# A nanobody against the Trp operon repressor

Our target is the bacterial Trp operon repressor: MDESFEDLLKLFAKTTDHDDMKQLLEELLTPNELKDLILRWNLMKDLYRGKPQREIAATYGISLCKITRGSKILKQKDAYTKRILSDRYDDHLRI

Our starting binder is this nanobody: EVQLVESGGGVVQPGRSLRLSCAASGFTISSYDMHWVRQAPGKGLEWIGNIHSFGDTQYNPSLKSLVTISRDDSTNTLYLQMNSLRAEDTAIYYCARREFLDREIDYWGKGTLVTVSS

Folding the sequences together gives this model.
């Protein structure tokens, strides 16, 4: 395992306060990098909820390439982002 | 120790509104997926809806125009607002907790009885 990546993971995993996490992200990322990160999450939510890829591209003014990447991840059986989105948006049948 | 205590039940006339409360202790409700479920006499459990830790709400489609779920993080309390009550809404109402990414409810309240009677 990459020790530098492991160090960053420990930092993120230990940062549980909302305001501290906000400050951390704003300090580590440029404004454009932060906007891209927010966009990646928003498009994955839209994809999970069934919005057609063409509509997503038009809504955010982005290339199909970025959308296809998110779609590929959500097709993976064990994707962690899929688990989060399922937990958040799936219906009451989980009871 | 985790506890969920429902209150606000009682006898109410048809067409009226009622707000139920669920006081939570031993955990922070905003960190969990919180549900309302009811059981009418002689019937099974019916899911009413939930409020997710992220704030998203979902409702049983047959009830969604009649109910609203909210929470007050400062009082650690979950609410169920019910409008236009009918005799068929007579039931024991439970609040319930589900941990993030878990499949099942891990804690149930004791329930509060709502009787809709003219």
């Amino acid at each position: 395992m990459d020790e530098s990546f492991e160090d960053l993971l420990k930092l993120f995993a230990k940062t549980t306060d909302h305001d501290d996490m906000k400050q951390l992200l704003e300090e580590l990322l440029t404004p454009n990098e932060l906007k891209d990160l927010i966009l990646r999450w928003n498009l994955m939510k839209d994809l999970y909820r069934g919005k057609p890829q063409r509509e997503i591209a038009a809504t955010y003014g982005i290339s199909l390439c970025k959308i296809t990447r998110g779609s590929k991840i959500l097709k993976q059986k064990d994707a962690y982002t899929k688990r989060i989105l399922s937990d958040r948006y799936d219906d009451h049948l989980r009871i | 120790e985790v506890q969920l205590v429902e209150s606000g039940g009682g006898v109410v006339q048809p067409g009226r509104s009622l707000r139920l409360s669920c006081a939570a202790s031993g955990f922070t409700i905003s960190s969990y997926d919180m549900h309302w479920v009811r059981q009418a006499p002689g019937k099974g459990l019916e899911w009413i809806g939930n409020i997710h830790s992220f704030g998203d709400t979902q409702y049983n489609p047959s009830l969604k125009s009649l109910v609203t779920i909210s929470r007050d993080d400062s009082t650690n309390t979950l609410y169920l607002q019910m409008n236009s009550l009918r005799a068929e809404d007579t039931a024991i109402y439970y609040c319930a907790r589900r941990e993030f990414l878990d499949r099942e409810i891990d804690y149930w309240g004791k329930g509060t009885l709502v009787t809709v009677s003219s």

The site lies at the target's C-terminal end: a helical stretch presenting Tyr80, Arg83, Ile84, Asp87, Arg88 and Tyr89, then a loop with Asp91, His92, Leu93 and Ile95. The binder meets the helix with CDR2 and CDR3, and the loop with its framework. Numbering is sequential along each chain and follows no antibody scheme.

Every structure and binding change here is a computed prediction, and none has been measured. Each trial alters the best binder so far, the incumbent, and is judged against it.

## The edge of the interface

We begin with Thr57Ile and Asp102Arg, which leave the nanobody a stronger predicted binder. Position 57 has no steady contact before or after, and position 102 only grazes target Asp87 either way, so the contacts don't explain the gain. Both changes carry forward.

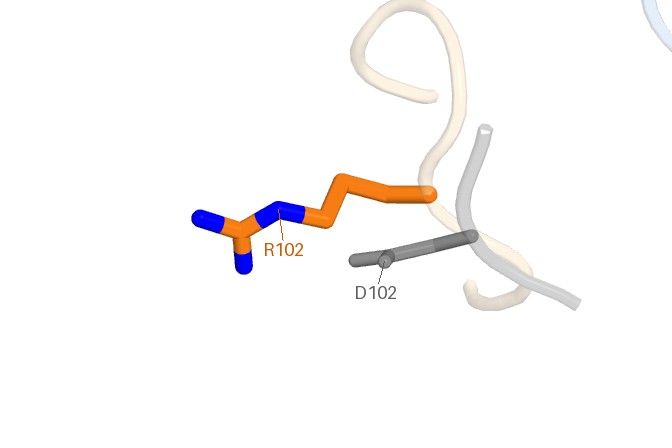
Asp102Arg, with no target residue near enough to draw; close-ups show old side chains in gray, new ones in orange and target residues in blue. Only one of the repeated predictions is pictured each time, with dashes for its possible hydrogen bonds; only those that persist from model to model count as bonds in the text.

For Asp33Ser with Ile105Leu, our calculations indicate that complex formation is strongly disfavored. Neither original residue steadily touches the target, and the variant has no reliable pose, so the cause is unclear.

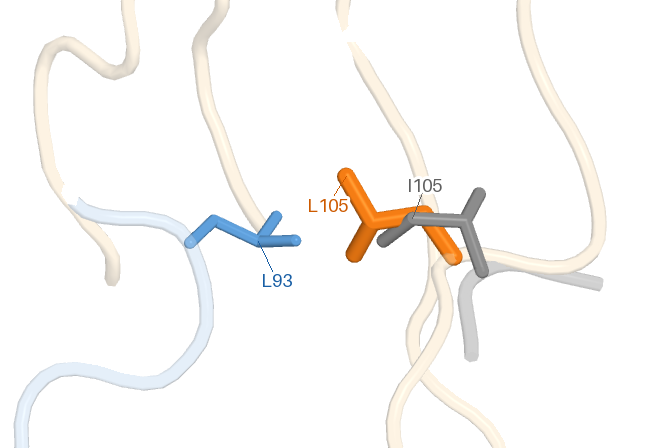
Ile105Leu, laid onto the incumbent's pose, with target Leu93.

## Around target Asp87 and Arg88

Looking at Asp33Glu with Phe100Leu, the predicted verdict is very unfavorable. Binder Asp33 has no steady partner, but Phe100 rests against target Ile84 and Asp87. The variant cannot be placed with confidence; perhaps leucine fails to replace the ring's broad surface.

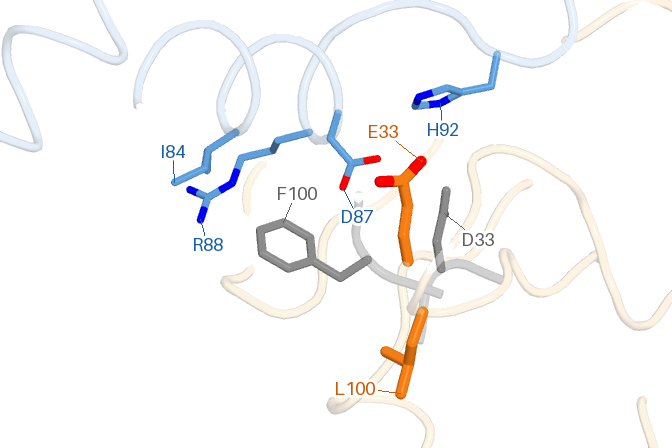
Phe100Leu and Asp33Glu, with target Ile84, Asp87, Arg88 and His92.

His52Arg and Phe54Tyr leave us a much weaker binder in the model. In the incumbent, His52 hydrogen-bonds to target Asp87, and both rings lie against target Arg88. No dependable complex emerges. An arginine might pair with the aspartate, but it also brings length and positive charge beside the target's own arginine.

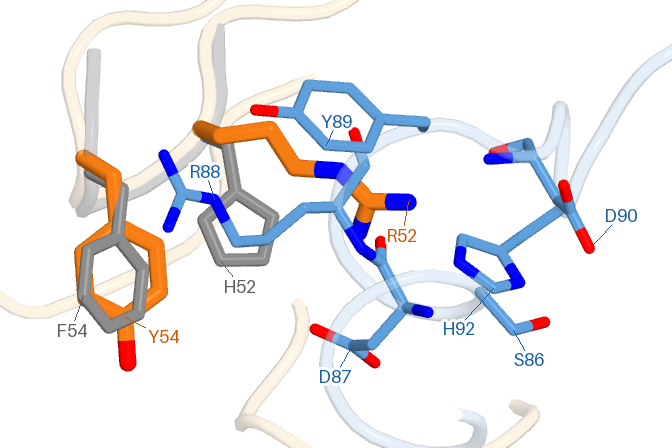
His52Arg and Phe54Tyr on the incumbent's pose, with target residues including Asp87, Arg88 and Tyr89.

Phe100Arg with Ile105Tyr, we calculate, works heavily against complex formation. Position 105 starts without a steady contact, while position 100 trades the ring on target Ile84 and Asp87 for a flexible, charged chain. That may suit the nonpolar isoleucine poorly, though we have no trustworthy structure to check.

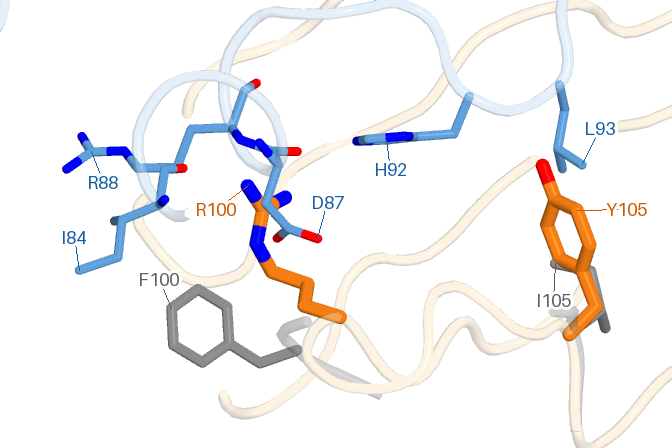
Phe100Arg and Ile105Tyr on the incumbent's pose, with target Ile84, Asp87, Arg88, His92 and Leu93.

For Asp33Glu, Arg98Ser and Phe100Tyr together, the computed verdict is sharply unfavorable. Serine cannot reproduce binder Arg98's salt bridge to target Asp87, and tyrosine adds a hydroxyl to the ring beside target Ile84. With three changes and an uncertain pose, we cannot divide the blame.

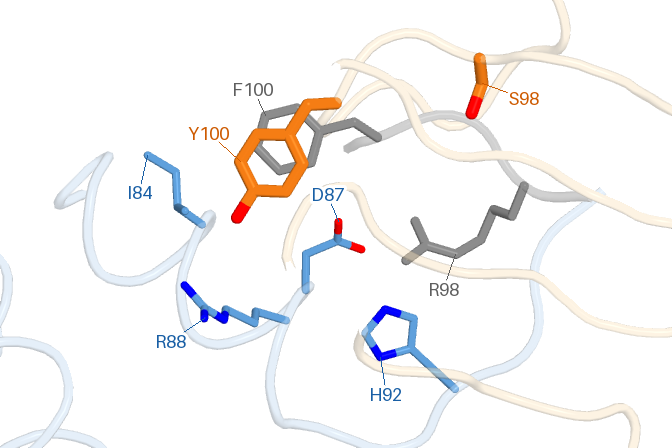
Phe100Tyr and Arg98Ser, with target Ile84, Asp87, Arg88 and His92.

His35Met, Phe100His and Ile105Tyr make for a far weaker predicted binder, with no settled pose. Of the three original residues, only Phe100 steadily touches the target. A smaller, more polar ring may cover target Ile84 less well, though the other changes could also matter.

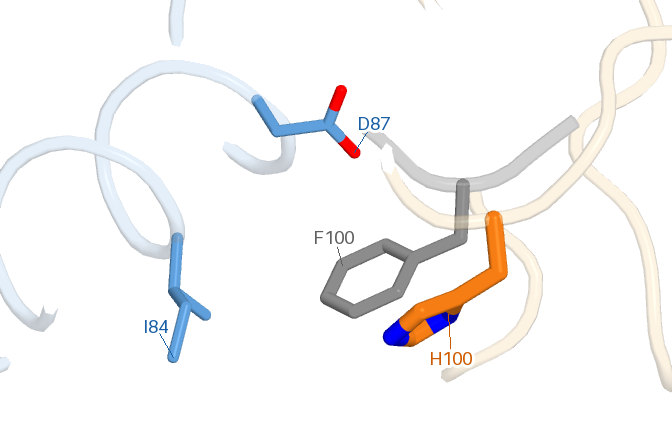
Phe100His on the incumbent's pose, with target Ile84 and Asp87.

With Arg98Asn and Leu101Arg, our calculations find the complex much less favored and its geometry unresolved. Asparagine removes the charge that pairs with target Asp87. Binder Leu101 nestles against target Tyr80, Arg83 and Asp87, its backbone hydrogen-bonding to that aspartate, and an arginine here could be repelled by Arg83.

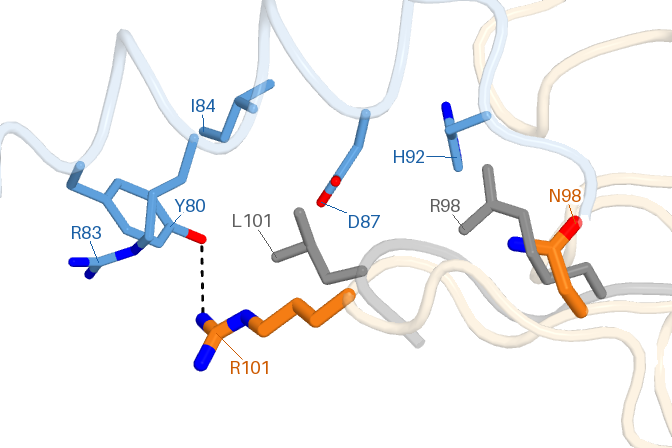
Leu101Arg and Arg98Asn, with target Tyr80, Arg83, Ile84, Asp87 and His92.

Turning to Phe54Thr with Leu101Ile, the modelled verdict is strongly unfavorable. Threonine removes the ring lying on target Arg88. Isoleucine stays hydrophobic but branches closer to the backbone, which might disturb the fit against the target helix. Without a credible pose, that remains an inference.

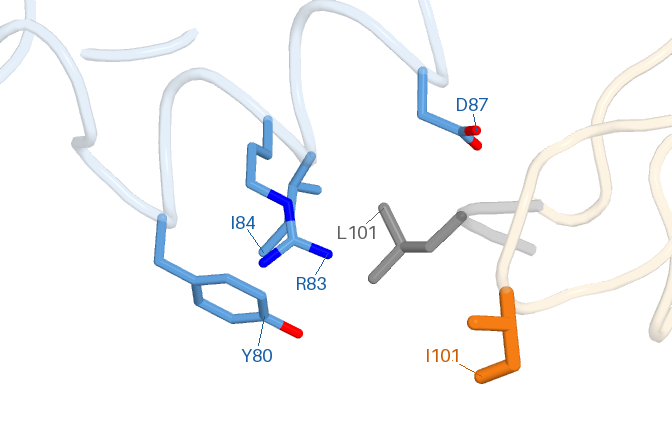
Leu101Ile on the incumbent's pose, with target Tyr80, Arg83, Ile84 and Asp87.

Asp56Pro and Arg98Gly leave a binder expected to be far weaker, and no convincing complex. In the incumbent, Asp56 forms a salt bridge with target Arg88 and touches target Tyr89, while Arg98 pairs with target Asp87. Losing both charges is a plausible cause.

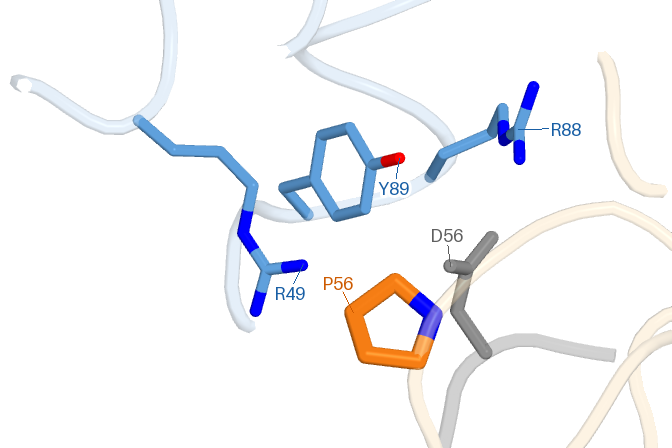
Asp56Pro on the incumbent's pose, with target Arg49, Arg88 and Tyr89.

## CDR2 and its surroundings

Asp33Ser with Ile57Thr is, by our calculations, about neutral toward complex formation. Neither position holds a steady contact before or after. Elsewhere, binder His52 gains packing against target Asp87, and binder Gln58 loses its hydrogen bond to the backbone of target Arg88. The incumbent stays. Since serine is tolerated here, suspicion for the second trial shifts toward Ile105Leu.

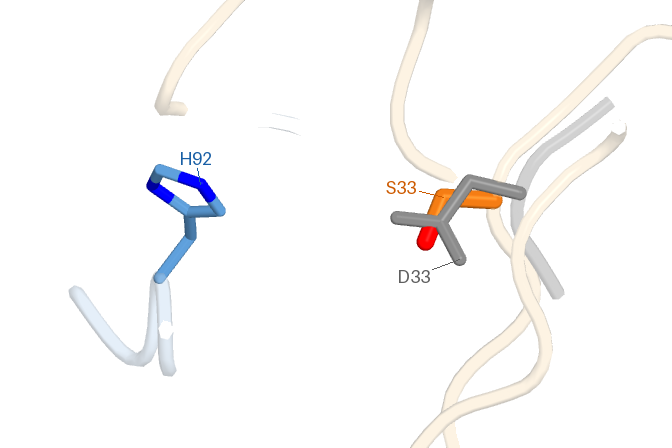
Asp33Ser, with target His92.

Looking at Phe54Tyr with Gln58Asn, the predicted verdict is heavily unfavorable. Binder Gln58 hydrogen-bonds to the target backbone at Arg88 and Asp90 and leans on target Tyr89. Asparagine has less reach, and tyrosine adds a hydroxyl to the ring on Arg88. The pose is too uncertain to tell us which matters.

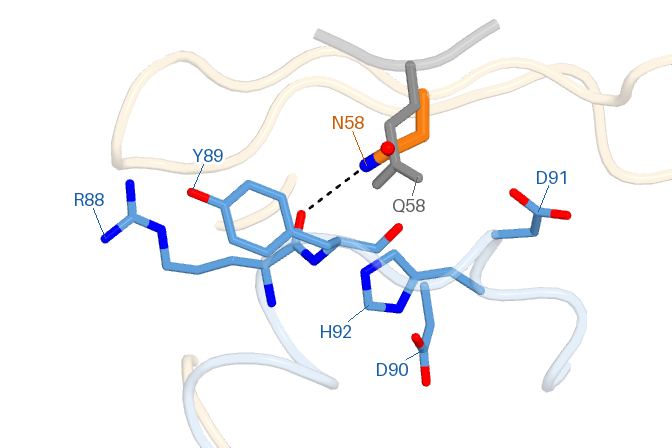
Gln58Asn, with target Arg88, Tyr89, Asp90, Asp91 and His92.

Phe54Leu and Phe100Tyr give a much weaker computed binder that cannot be reliably placed. These changes alter both the ring on target Arg88 and the ring on target Ile84 and Asp87. Phenylalanine's flat, nonpolar face may matter at either spot.

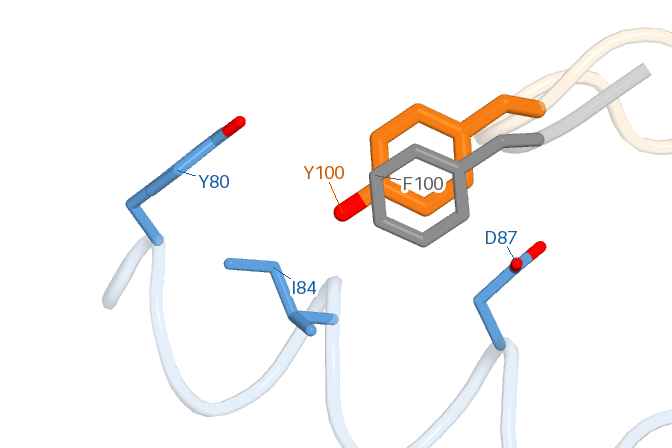
Phe100Tyr, with target Tyr80, Ile84 and Asp87.

For Ser53Leu with Gln58Trp, our calculations indicate that complex formation is favored. Position 53 has no steady contact either way. Tryptophan gives up the hydrogen bond to target Asp90, but keeps the one to the Arg88 backbone, still meets Tyr89 and reaches His92. Binder Asp56 also gains packing against target Arg88. Broader packing may explain the gain, though neither change is tested alone. Both enter the incumbent.

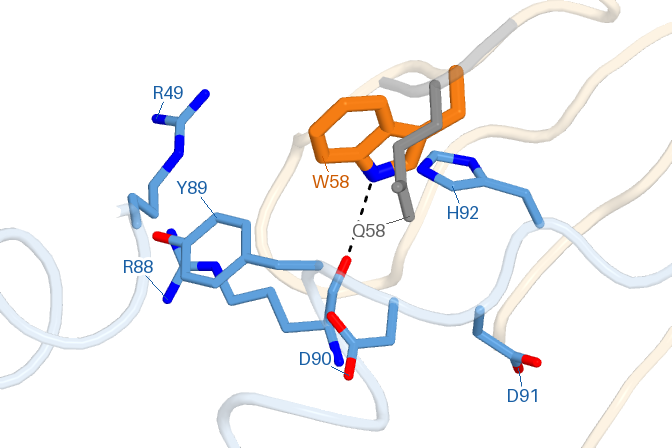
Gln58Trp, with target residues including Arg88, Tyr89, Asp90 and His92.

## Across the target's helix and loop

For Trp58Asn, Arg98Lys and Ile105Phe, the modelled verdict is favorable. Asparagine lets go of target His92 but retains the Arg88 backbone bond and the Tyr89 contact. Lysine preserves the salt bridge to target Asp87. Binder Ile105 by now touches target Ile95, as does the larger phenylalanine.

Elsewhere, binder His35 picks up target His92 and binder Trp47 picks up target Asp91, while binder Asp56 loses its packing on target Arg88 and binder Asp33 comes near the like-charged Asp87. All three changes carry forward and share the credit. With asparagine acceptable here, Phe54Tyr looks the likelier problem in their earlier pairing.

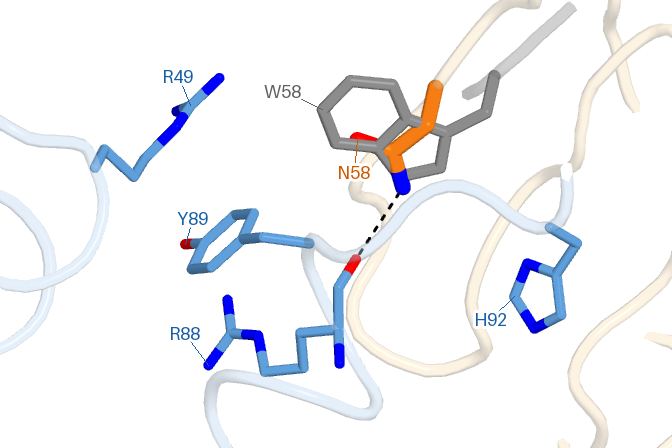
Trp58Asn, with target Arg49, Arg88, Tyr89 and His92.

Asp33Asn and Asp56Pro leave the nanobody a far weaker predicted binder. Asparagine replaces the like-charge encounter with a hydrogen bond to target Asp87, which looks helpful. But proline merely rests on target Arg88, giving up that salt bridge along with a hydrogen bond and packing to target Tyr89. Binder His35, Phe54 and Asn60 lose contacts too. These losses probably outweigh the new bond.

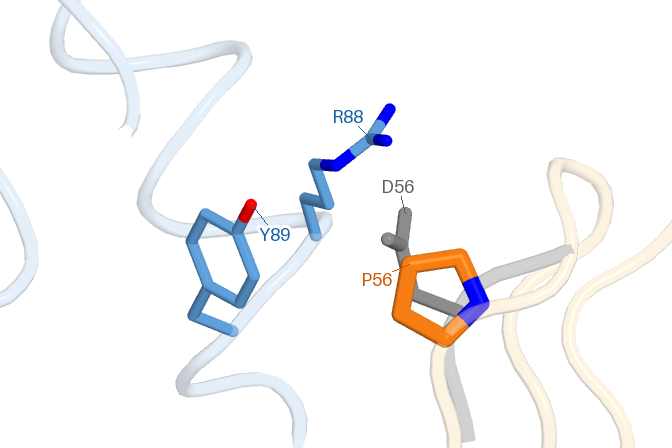
Asp56Pro, with target Arg88 and Tyr89.

Leu101Tyr with Phe105Tyr, our calculations indicate, strongly disfavors the complex. In the incumbent, Leu101 fits against target Tyr80, Arg83, Ile84 and Asp87, and Phe105 against target Ile95. Extra bulk at the first or a hydroxyl at the second may be hard to accommodate, but no clear pose shows us which.

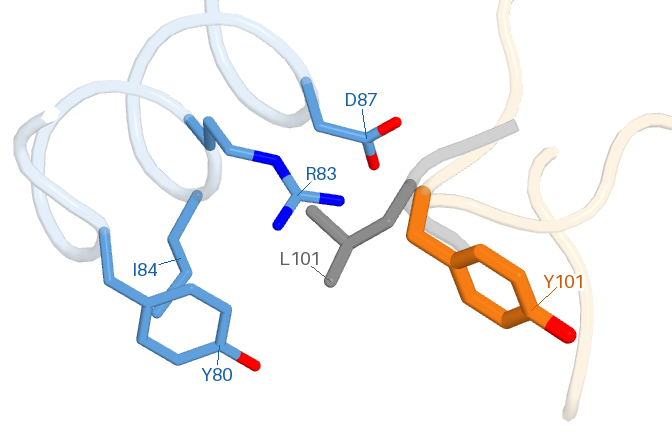
Leu101Tyr on the incumbent's pose, with target Tyr80, Arg83, Ile84 and Asp87.

## The whole interface

The best design is the one from trial fifteen: EVQLVESGGGVVQPGRSLRLSCAASGFTISSYDMHWVRQAPGKGLEWIGNIHLFGDINYNPSLKSLVTISRDDSTNTLYLQMNSLRAEDTAIYYCARKEFLRREFDYWGKGTLVTVSS

Relative to the start, it carries Ser53Leu, Thr57Ile, Gln58Asn, Arg98Lys, Asp102Arg and Ile105Phe. It is predicted to bind far better, with moderate confidence in the modelled interface.

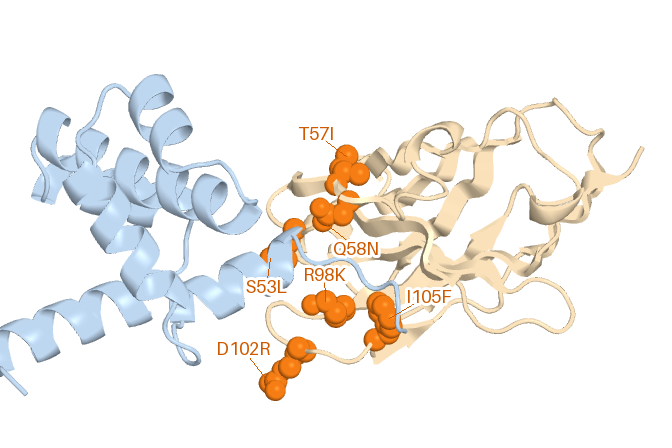
The final complex, with the target pale blue, the binder pale orange and side chains that differ from the start as orange spheres.

So what does this target want? Because the changes always come in groups, our answer is an inference. The predictions favor complementary charges for target Asp87 and Arg88: lysine or arginine at binder position 98 and aspartate at 56, with binder His52 supplying a hydrogen bond.

Around those charges they favor closely fitted nonpolar side chains: binder Phe54 on target Arg88, binder Phe100 and Leu101 along the helix, and binder Phe105 joining framework Val37, Leu45 and Trp47 around target Ile95. Binder position 58 accepts different sizes, with glutamine, tryptophan and asparagine each able to hydrogen-bond to the target backbone.

The predictions argue against removing either salt bridge or replacing binder Phe54, Phe100 or Leu101, since every variant that does so fares far worse, even with a close chemical relative. They favor keeping that core intact and varying the positions around it.